# Tuning a minibinder against the LeuA allosteric domain

The target is a Chitinophagaceae protein containing the allosteric (dimerisation) domain of 2-isopropylmalate synthase, LeuA. All structures and binding effects here are model predictions, and experiments might show otherwise.

Target sequence: MKNSYLMHIDEQTTQGIPLEDISFLSSFKANLLEELLEEISVVEVTLSNPGSNEVAALIKVGAQSGEYTGYSVAIRWEAAIAKAFESIRYHIDLIANSPVKENIN

Starting binder: LLFFLYKGMDKESKKKLSKAEREAKEAIANGKTLFSASFIIRIRDPKGKIFTFLFVFSYFLDEDGNEVLRLKFYKLPN

Modelled complex:
């Protein structure tokens, strides 16, 4: 049976978003950040209108080095979460790859 | 992208989240503007390592009537 896993959200239905799928995606993306950030201890994910076609995601990650924040708007909650985490990753990668200002933080 | 259905979350944790989701939907249907729950979940990463978190879930309507869902994961030892 396809998609009994609650991950396949059709934008047209805008039906409820299962907590376990949101929790899984958020934890998975946060775990990937542990390759770049040391000792992540807290992750906060805030979604506005997660069942709509205009979802805002605000993500805060607390790590040894400090707090990182990512923000996005997308047409579905999966994309909003993914883009907000990628915003955090992109900024970390830019800092790590800056030959002139690598210690600015 | 890859939204994988790993065995990241064990059955007990999935049941807790499913129950919380049902309770949140019922609270909204009954006109409540706030619901919150917290519990411990376990998540397996792709390498097979298990992480334990305190999960805090909040649902509310903001000033403009937007539905806001907030999840907090606090990593626990072991």
């Amino acid at each position: 049976m396809k998609n009994s896993y609650l991950m396949h959200i059709d934008e047209q239905t805008t039906q409820g978003i299962p907590l376990e799928d949101i929790s899984f995606l958020s934890s998975f993306k946060a775990n990937l950040l542990e390759e770049l950030l040391e000792e992540i201890s807290v992750v906060e994910v805030t979604l506005s209108n997660p069942g709509s076609n205009e979802v805002a995601a605000l993500i805060k990650v607390g790590a040894q080095s400090g707090e990182y924040t990512g923000y996005s708007v997308a047409i579905r909650w999966e994309a909003a979460i993914a883009k907000a985490f990628e915003s955090i990753r992109y900024h970390i990668d830019l800092i790590a790859n800056s030959p002139v200002k690598e210690n600015i933080n | 992208l890859l939204f994988f259905l790993y065995k990241g979350m064990d059955k007990e944790s999935k049941k807790k989240l499913s129950k919380a989701e049902r309770e949140a939907k019922e609270a909204i249907a009954n006109g409540k503007t706030l619901f919150s729950a917290s519990f411990i979940i376990r998540i397996r990463d792709p390498k097979g390592k298990i992480f334990t978190f305190l999960f805090v879930f909040s649902y509310f309507l903001d000033e403009d009537g937007n539905e806001v869902l907030r999840l907090k994961f606090y990593k626990l030892p072991n």

The 78-residue binder lays its third strand alongside a target strand. Binder Leu69, Leu71, Phe73 and Lys75 make backbone hydrogen bonds with target Leu47, Val45, Val43 and Ser41, respectively, and binder Lys72 forms a salt bridge with target Glu44. Next to this pairing, the binder's first helix, opening loop and second strand meet the helical target surface from Leu19 to Phe28.

Each variant swaps binder residues in the baseline, the best design so far.

1. Lys25→Ile comes with Leu34→Ser. Lys25, in the first helix, grazes target Gly16, while Leu34, in the first strand, has no lasting contact. Against the baseline, predicted binding is stronger, and both swaps are kept. The pose shifts, Ile25 packs against target Leu6 and Ile9, and binder Ile28, Glu67 and Leu69 also reach target Ser4 to Leu6. Ser34 stays clear. A greasy side chain plausibly suits this patch better than lysine, though neither swap is tested alone.

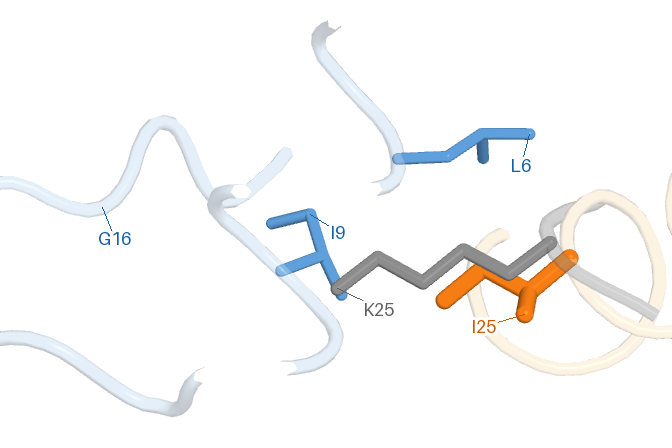
Lys25→Ile near target Leu6, Ile9 and Gly16, with the old side chain gray, the new one orange and target residues blue. In every panel, a dashed line is a polar contact in that particular model; a bond that most other predictions lack is treated as absent in the text.

2. Leu5→Ile alters a loop residue resting on target Ser27. Neither variant nor baseline is the better predicted binder, so the baseline stands. Isoleucine, the same size as leucine, keeps that contact.

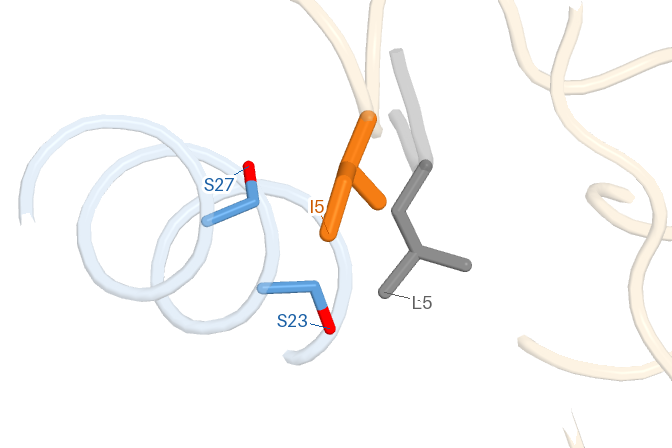
Leu5→Ile with target Ser23 and Ser27.

3. Phe55→Ile replaces a second-strand ring that brushes target Ser23. The swap is predicted to disfavor binding and is dropped. Ile55 makes no steady contact, the pose moves, and the binder loses contacts with target Ser4, Tyr5 and Val42. The ring may help seat the binder more than its light touch suggests.

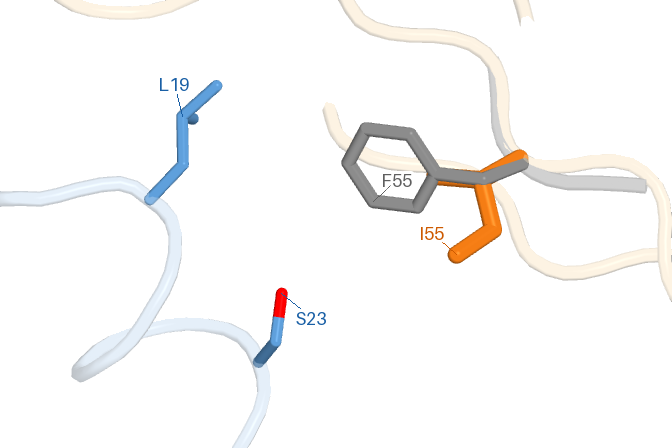
Phe55→Ile with target Leu19 and Ser23.

4. Leu2→His changes a loop residue lying against target Ala30 and Ile40. Predicted affinity increases, making this the baseline. His2 only skims target Asn31 and Glu34, but the pose shifts: binder Glu21 and Ile25 engage target Ile17, while contacts with target Tyr5, Leu6 and Pro18 are lost. The gain may come from this reseating.

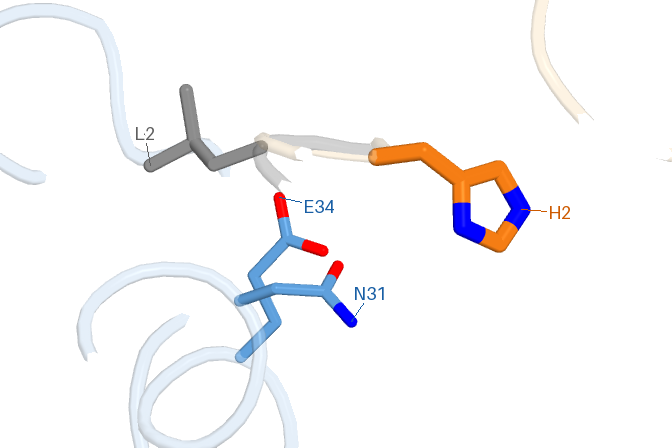
Leu2→His near target Asn31 and Glu34, with the old binder laid onto the new pose.

5. Leu5→Met is paired with Leu71→Lys. Leu5 touches and hydrogen-bonds to target Ser27. Leu71 pairs with target Val45 and nestles against target Leu19, Ile22 and Ser23. In the model, the combination seems highly unfavorable to binding and is discarded. No reliable pose emerges. Burying a lysine's charge in a largely hydrophobic site is the likelier cause, but the swaps are not separated.

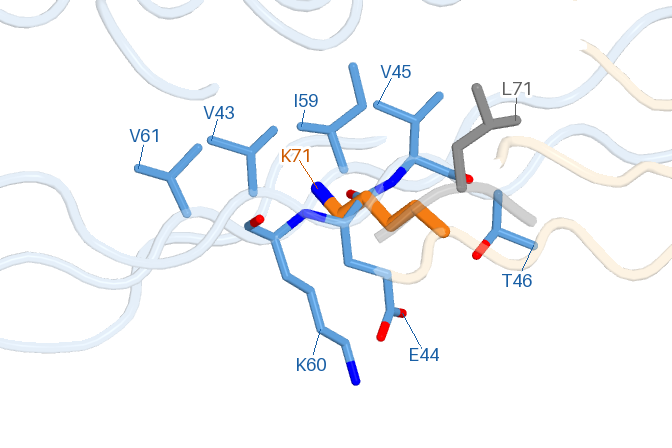
Leu71→Lys laid onto the earlier design's pose, with target Val43 to Thr46 and Ile59 to Val61.

6. Asn66→Leu replaces a third-strand residue that hydrogen-bonds to target Asn49. The modelled complex is likely looser, so Asn66 stays. Leucine just brushes target Asn49 and Gly51, and contacts with target Ile9, Leu19 and Ser23 lapse elsewhere. Its side chain cannot hydrogen-bond, which probably matters at this polar loop.

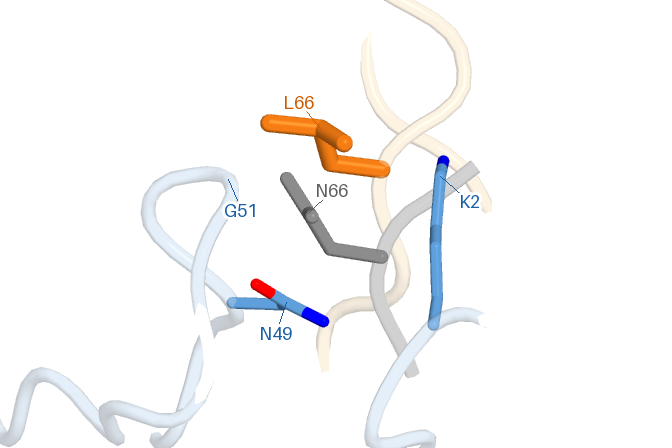
Asn66→Leu with target Lys2, Asn49 and Gly51.

7. Pro46→Lys changes a loop residue with no steady target contact. Predicted binding is equivalent, and the baseline holds. Lys46 also stays clear of the target, presumably leaving its charge in solvent.

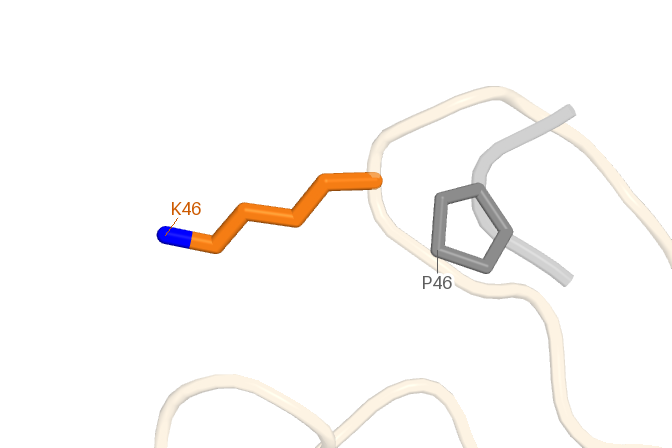
Pro46→Lys, with no target residue close enough to draw.

8. Glu21→Gly removes a helix side chain that lies against target Ile17 and Leu19 and hydrogen-bonds to the Ile17 backbone. The variant is the better predicted binder and becomes the baseline. Gly21 now bonds to target Ile17 backbone to backbone. As the pose shifts, binder Met9 gains target Glu20 and Phe24, and binder Phe73 gains target Ser26, though contacts with target Ile9 and Ser23 are lost. Glycine usually costs helix stability, but here it may allow a closer approach.

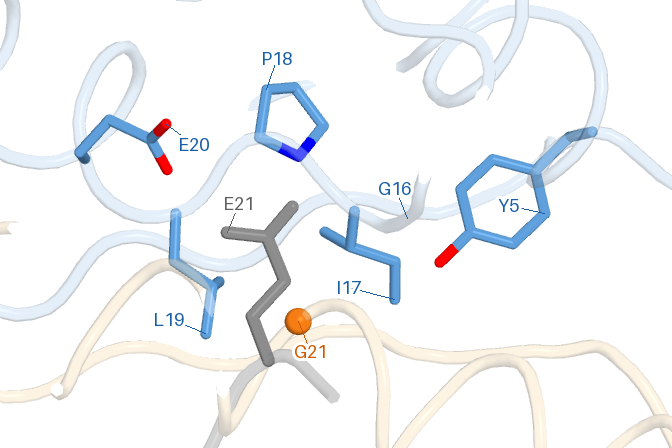
Glu21→Gly with target Tyr5 and Gly16 to Glu20.

9. Leu5→Gly and Gly8→Pro both alter the opening loop. Leu5 no longer holds a steady contact, and Gly8 grazes target Phe24. The pair is predicted to be binding-neutral and is not kept. Pro8 settles against target Phe24 while Gly5 stays free, so an added contact need not bring a gain.

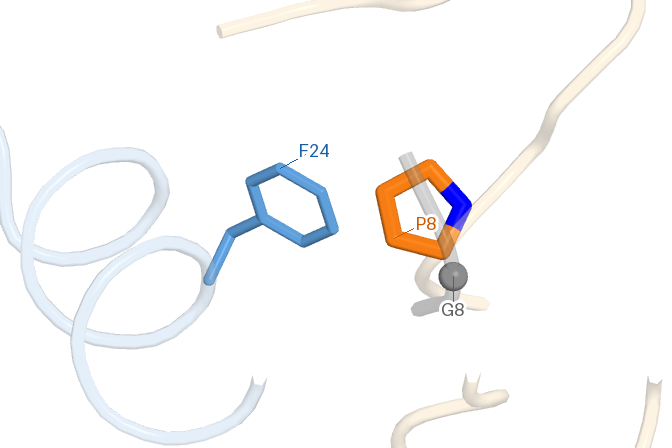
Gly8→Pro with target Phe24.

10. Phe55→Leu replaces a ring that now presses on target Leu19. Predicted affinity decreases, and Phe55 stays. Leu55 has no lasting contact, and the binder adopts a different pose. As with isoleucine, hydrophobicity alone appears insufficient without the ring's reach or shape.

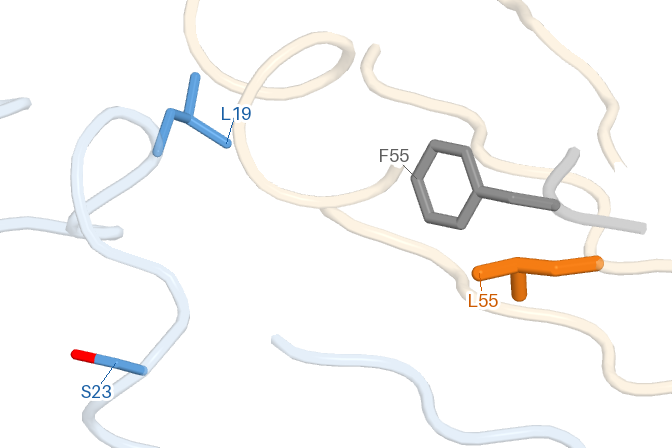
Phe55→Leu with target Leu19 and Ser23.

11. Lys14→Arg joins Pro46→Lys. Lys14, in the first helix, has no steady contact, while Pro46 now skims target Phe28 and Asn31. The pair seems inconsequential for predicted binding and is set aside. Arg14 reaches target Glu20 without forming a salt bridge, and Lys46 is out of contact. Both positions look peripheral.

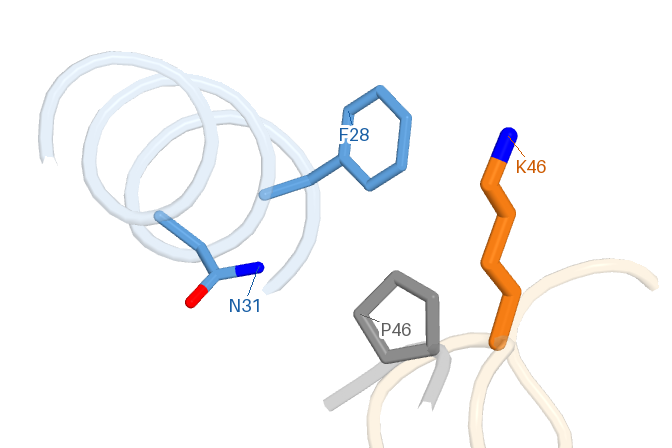
Pro46→Lys with target Phe28 and Asn31.

12. Lys14→Arg comes alone, again replacing a lysine with no firm contact. The modelled complex is likely no different, so the baseline remains. This time Arg14 does not hold on to target Glu20, suggesting that the earlier contact was marginal.

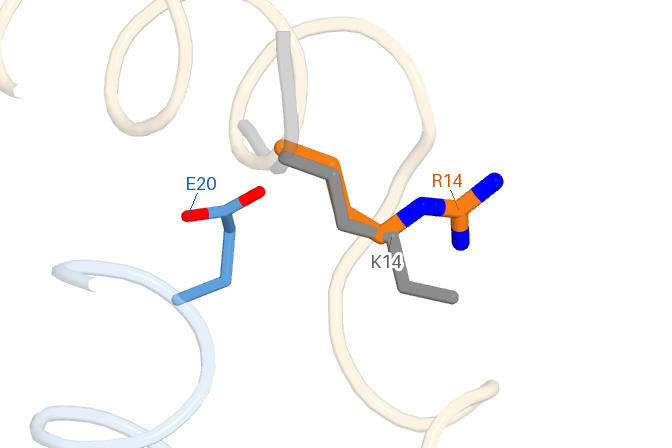
Lys14→Arg with target Glu20.

13. Ala24→Leu accompanies Phe57→Met. Ala24, in the first helix, brushes target Ile17, and Phe57, in the second strand, leans on target Leu19. Predicted binding is weaker, and both are dropped. Leu24 meets target Met7, while Met57 hardly reaches target Leu19. The shifted binder gains target Ala30, Leu37 and Glu38 but loses its hold on Glu20 and Phe24. Either added bulk at 24 or looser packing at 57 could be responsible.

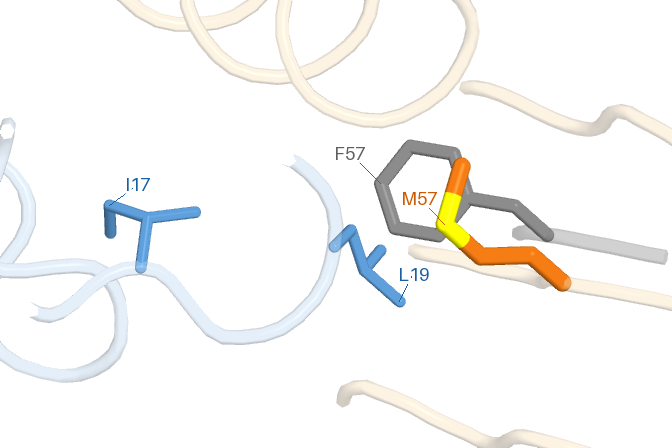
Phe57→Met with target Ile17 and Leu19.

14. Phe57→Leu changes that same ring against target Leu19. Neither design is predicted to bind better, so Phe57 remains. Leu57 preserves the contact, and binder Leu69 joins it on target Leu19. Unlike position 55, this one apparently manages without a ring.

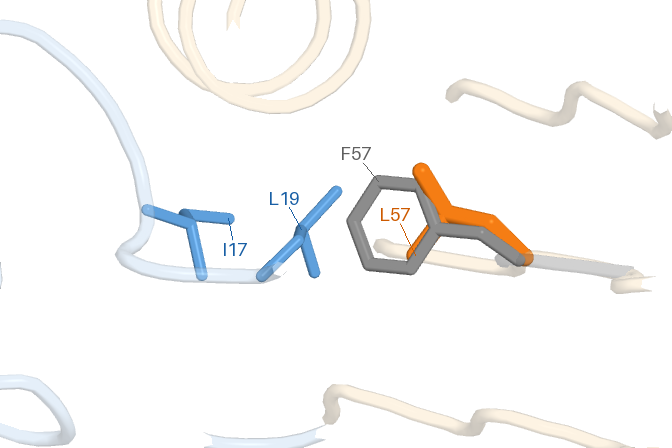
Phe57→Leu with target Ile17 and Leu19.

15. Glu67→Phe replaces a third-strand residue that lies along target Ser4 to Leu6, hydrogen-bonding to Ser4 and Tyr5. The swap is computed to be binding-neutral and is not adopted. Phe67 packs against target Leu6, Ile9 and Pro50, and its backbone bonds to target Asn49. One set of contacts seems to compensate for the other.

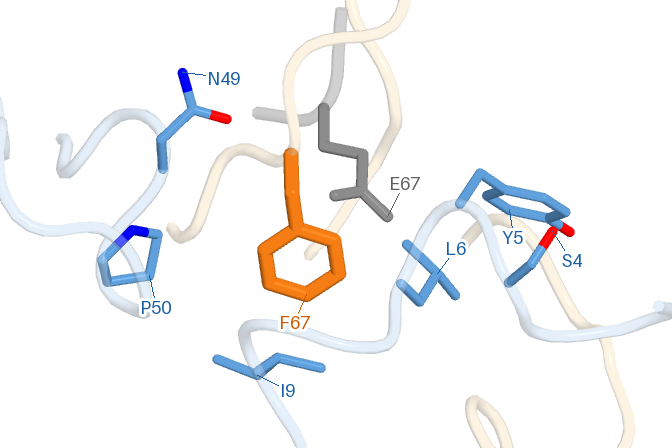
Glu67→Phe with target Ser4, Tyr5, Leu6, Ile9, Asn49 and Pro50.

16. Phe55→Ser puts a small polar residue in place of the ring on target Leu19. Predicted affinity falls, and the swap is dropped. Ser55 makes no steady contact, and binder Phe73 loses target Ser26. Like isoleucine and leucine, serine probably cannot fill the ring's space.

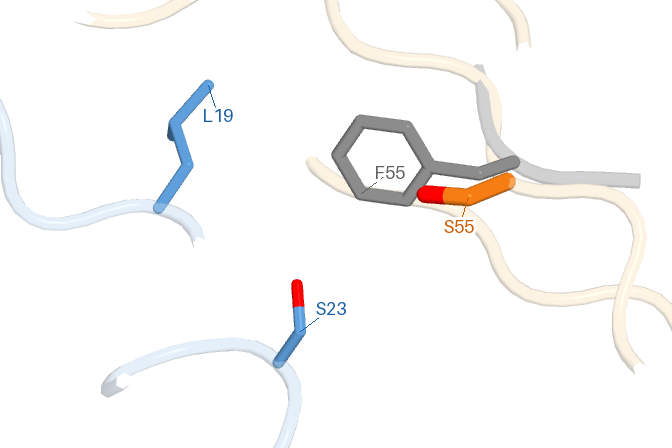
Phe55→Ser with target Leu19 and Ser23.

17. Leu69→Gln changes a strand residue that touches target Ile17 and Leu47 and pairs with the Leu47 backbone. It seems inconsequential for modelled binding, so Leu69 stays. Gln69 keeps the pairing and the Ile17 contact, touches target Tyr5 and Leu6, and adds a hydrogen bond with Tyr5. These may offset the lost hydrophobic packing.

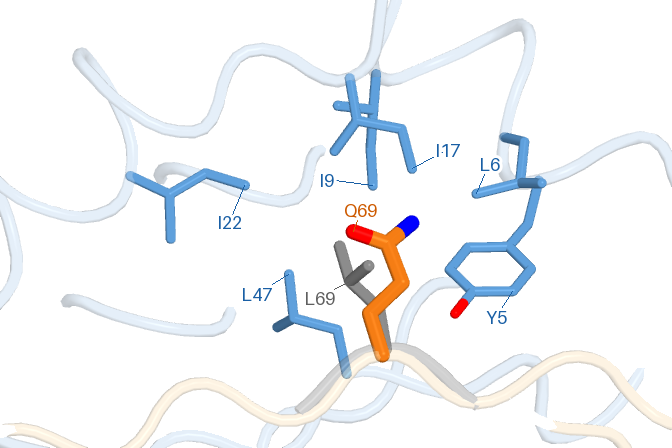
Leu69→Gln with target Tyr5, Leu6, Ile9, Ile17, Ile22 and Leu47.

18. Met9→Ser shortens a loop residue lying across target Glu20 and Phe24. The predicted complex is likely no different, and the baseline stands. Ser9 loses both contacts, while binder Lys14 reaches target Glu20 and binder Ile43 reaches target Ser23, perhaps making up the difference.

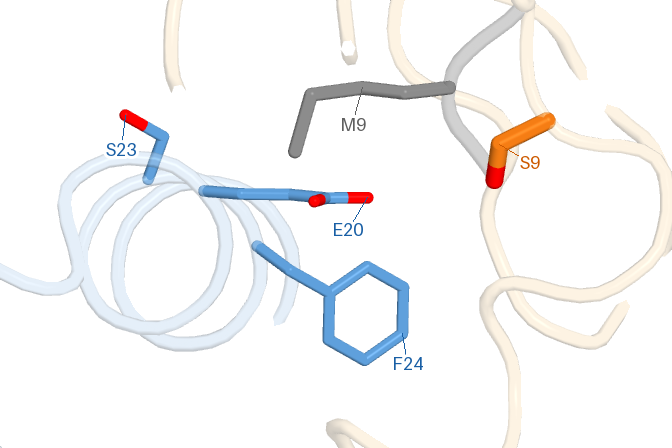
Met9→Ser with target Glu20, Ser23 and Phe24.

The best design overall is variant 8, carrying Leu2→His, Glu21→Gly, Lys25→Ile and Leu34→Ser. It is predicted to bind far better than the starting design, with a confidently modelled interface.

Final binder: LHFFLYKGMDKESKKKLSKAGREAIEAIANGKTSFSASFIIRIRDPKGKIFTFLFVFSYFLDEDGNEVLRLKFYKLPN

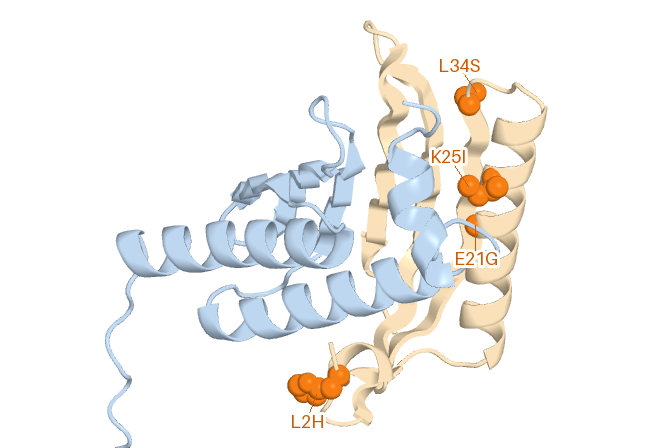
The final complex, with the target pale blue, the binder pale orange and side chains that differ from the start as orange spheres.

For this target, the predictions favor a paired strand backed by hydrophobic packing. Binder Leu69, Leu71, Phe73 and Lys75 zip onto target Ser41 to Leu47, with binder Arg70 and Lys72 forming salt bridges to target Glu44. Binder Leu17, Phe55, Phe57 and Leu71 surround target Leu19. Position 55 does best with its ring, while 57 also accepts leucine.

In the binder's helix, the models favor glycine at 21 beside target Ile17, with isoleucine at 25, which arrived together with Ser34. They prefer histidine to leucine at 2 and asparagine to leucine at 66. Binder positions 5, 8, 9, 14, 46, 67 and 69 tolerate some change. The predictions argue against smaller side chains at 55, against combining Leu24 with Met57 and, most sharply, against combining Met5 with Lys71, where the buried charge is the likely problem.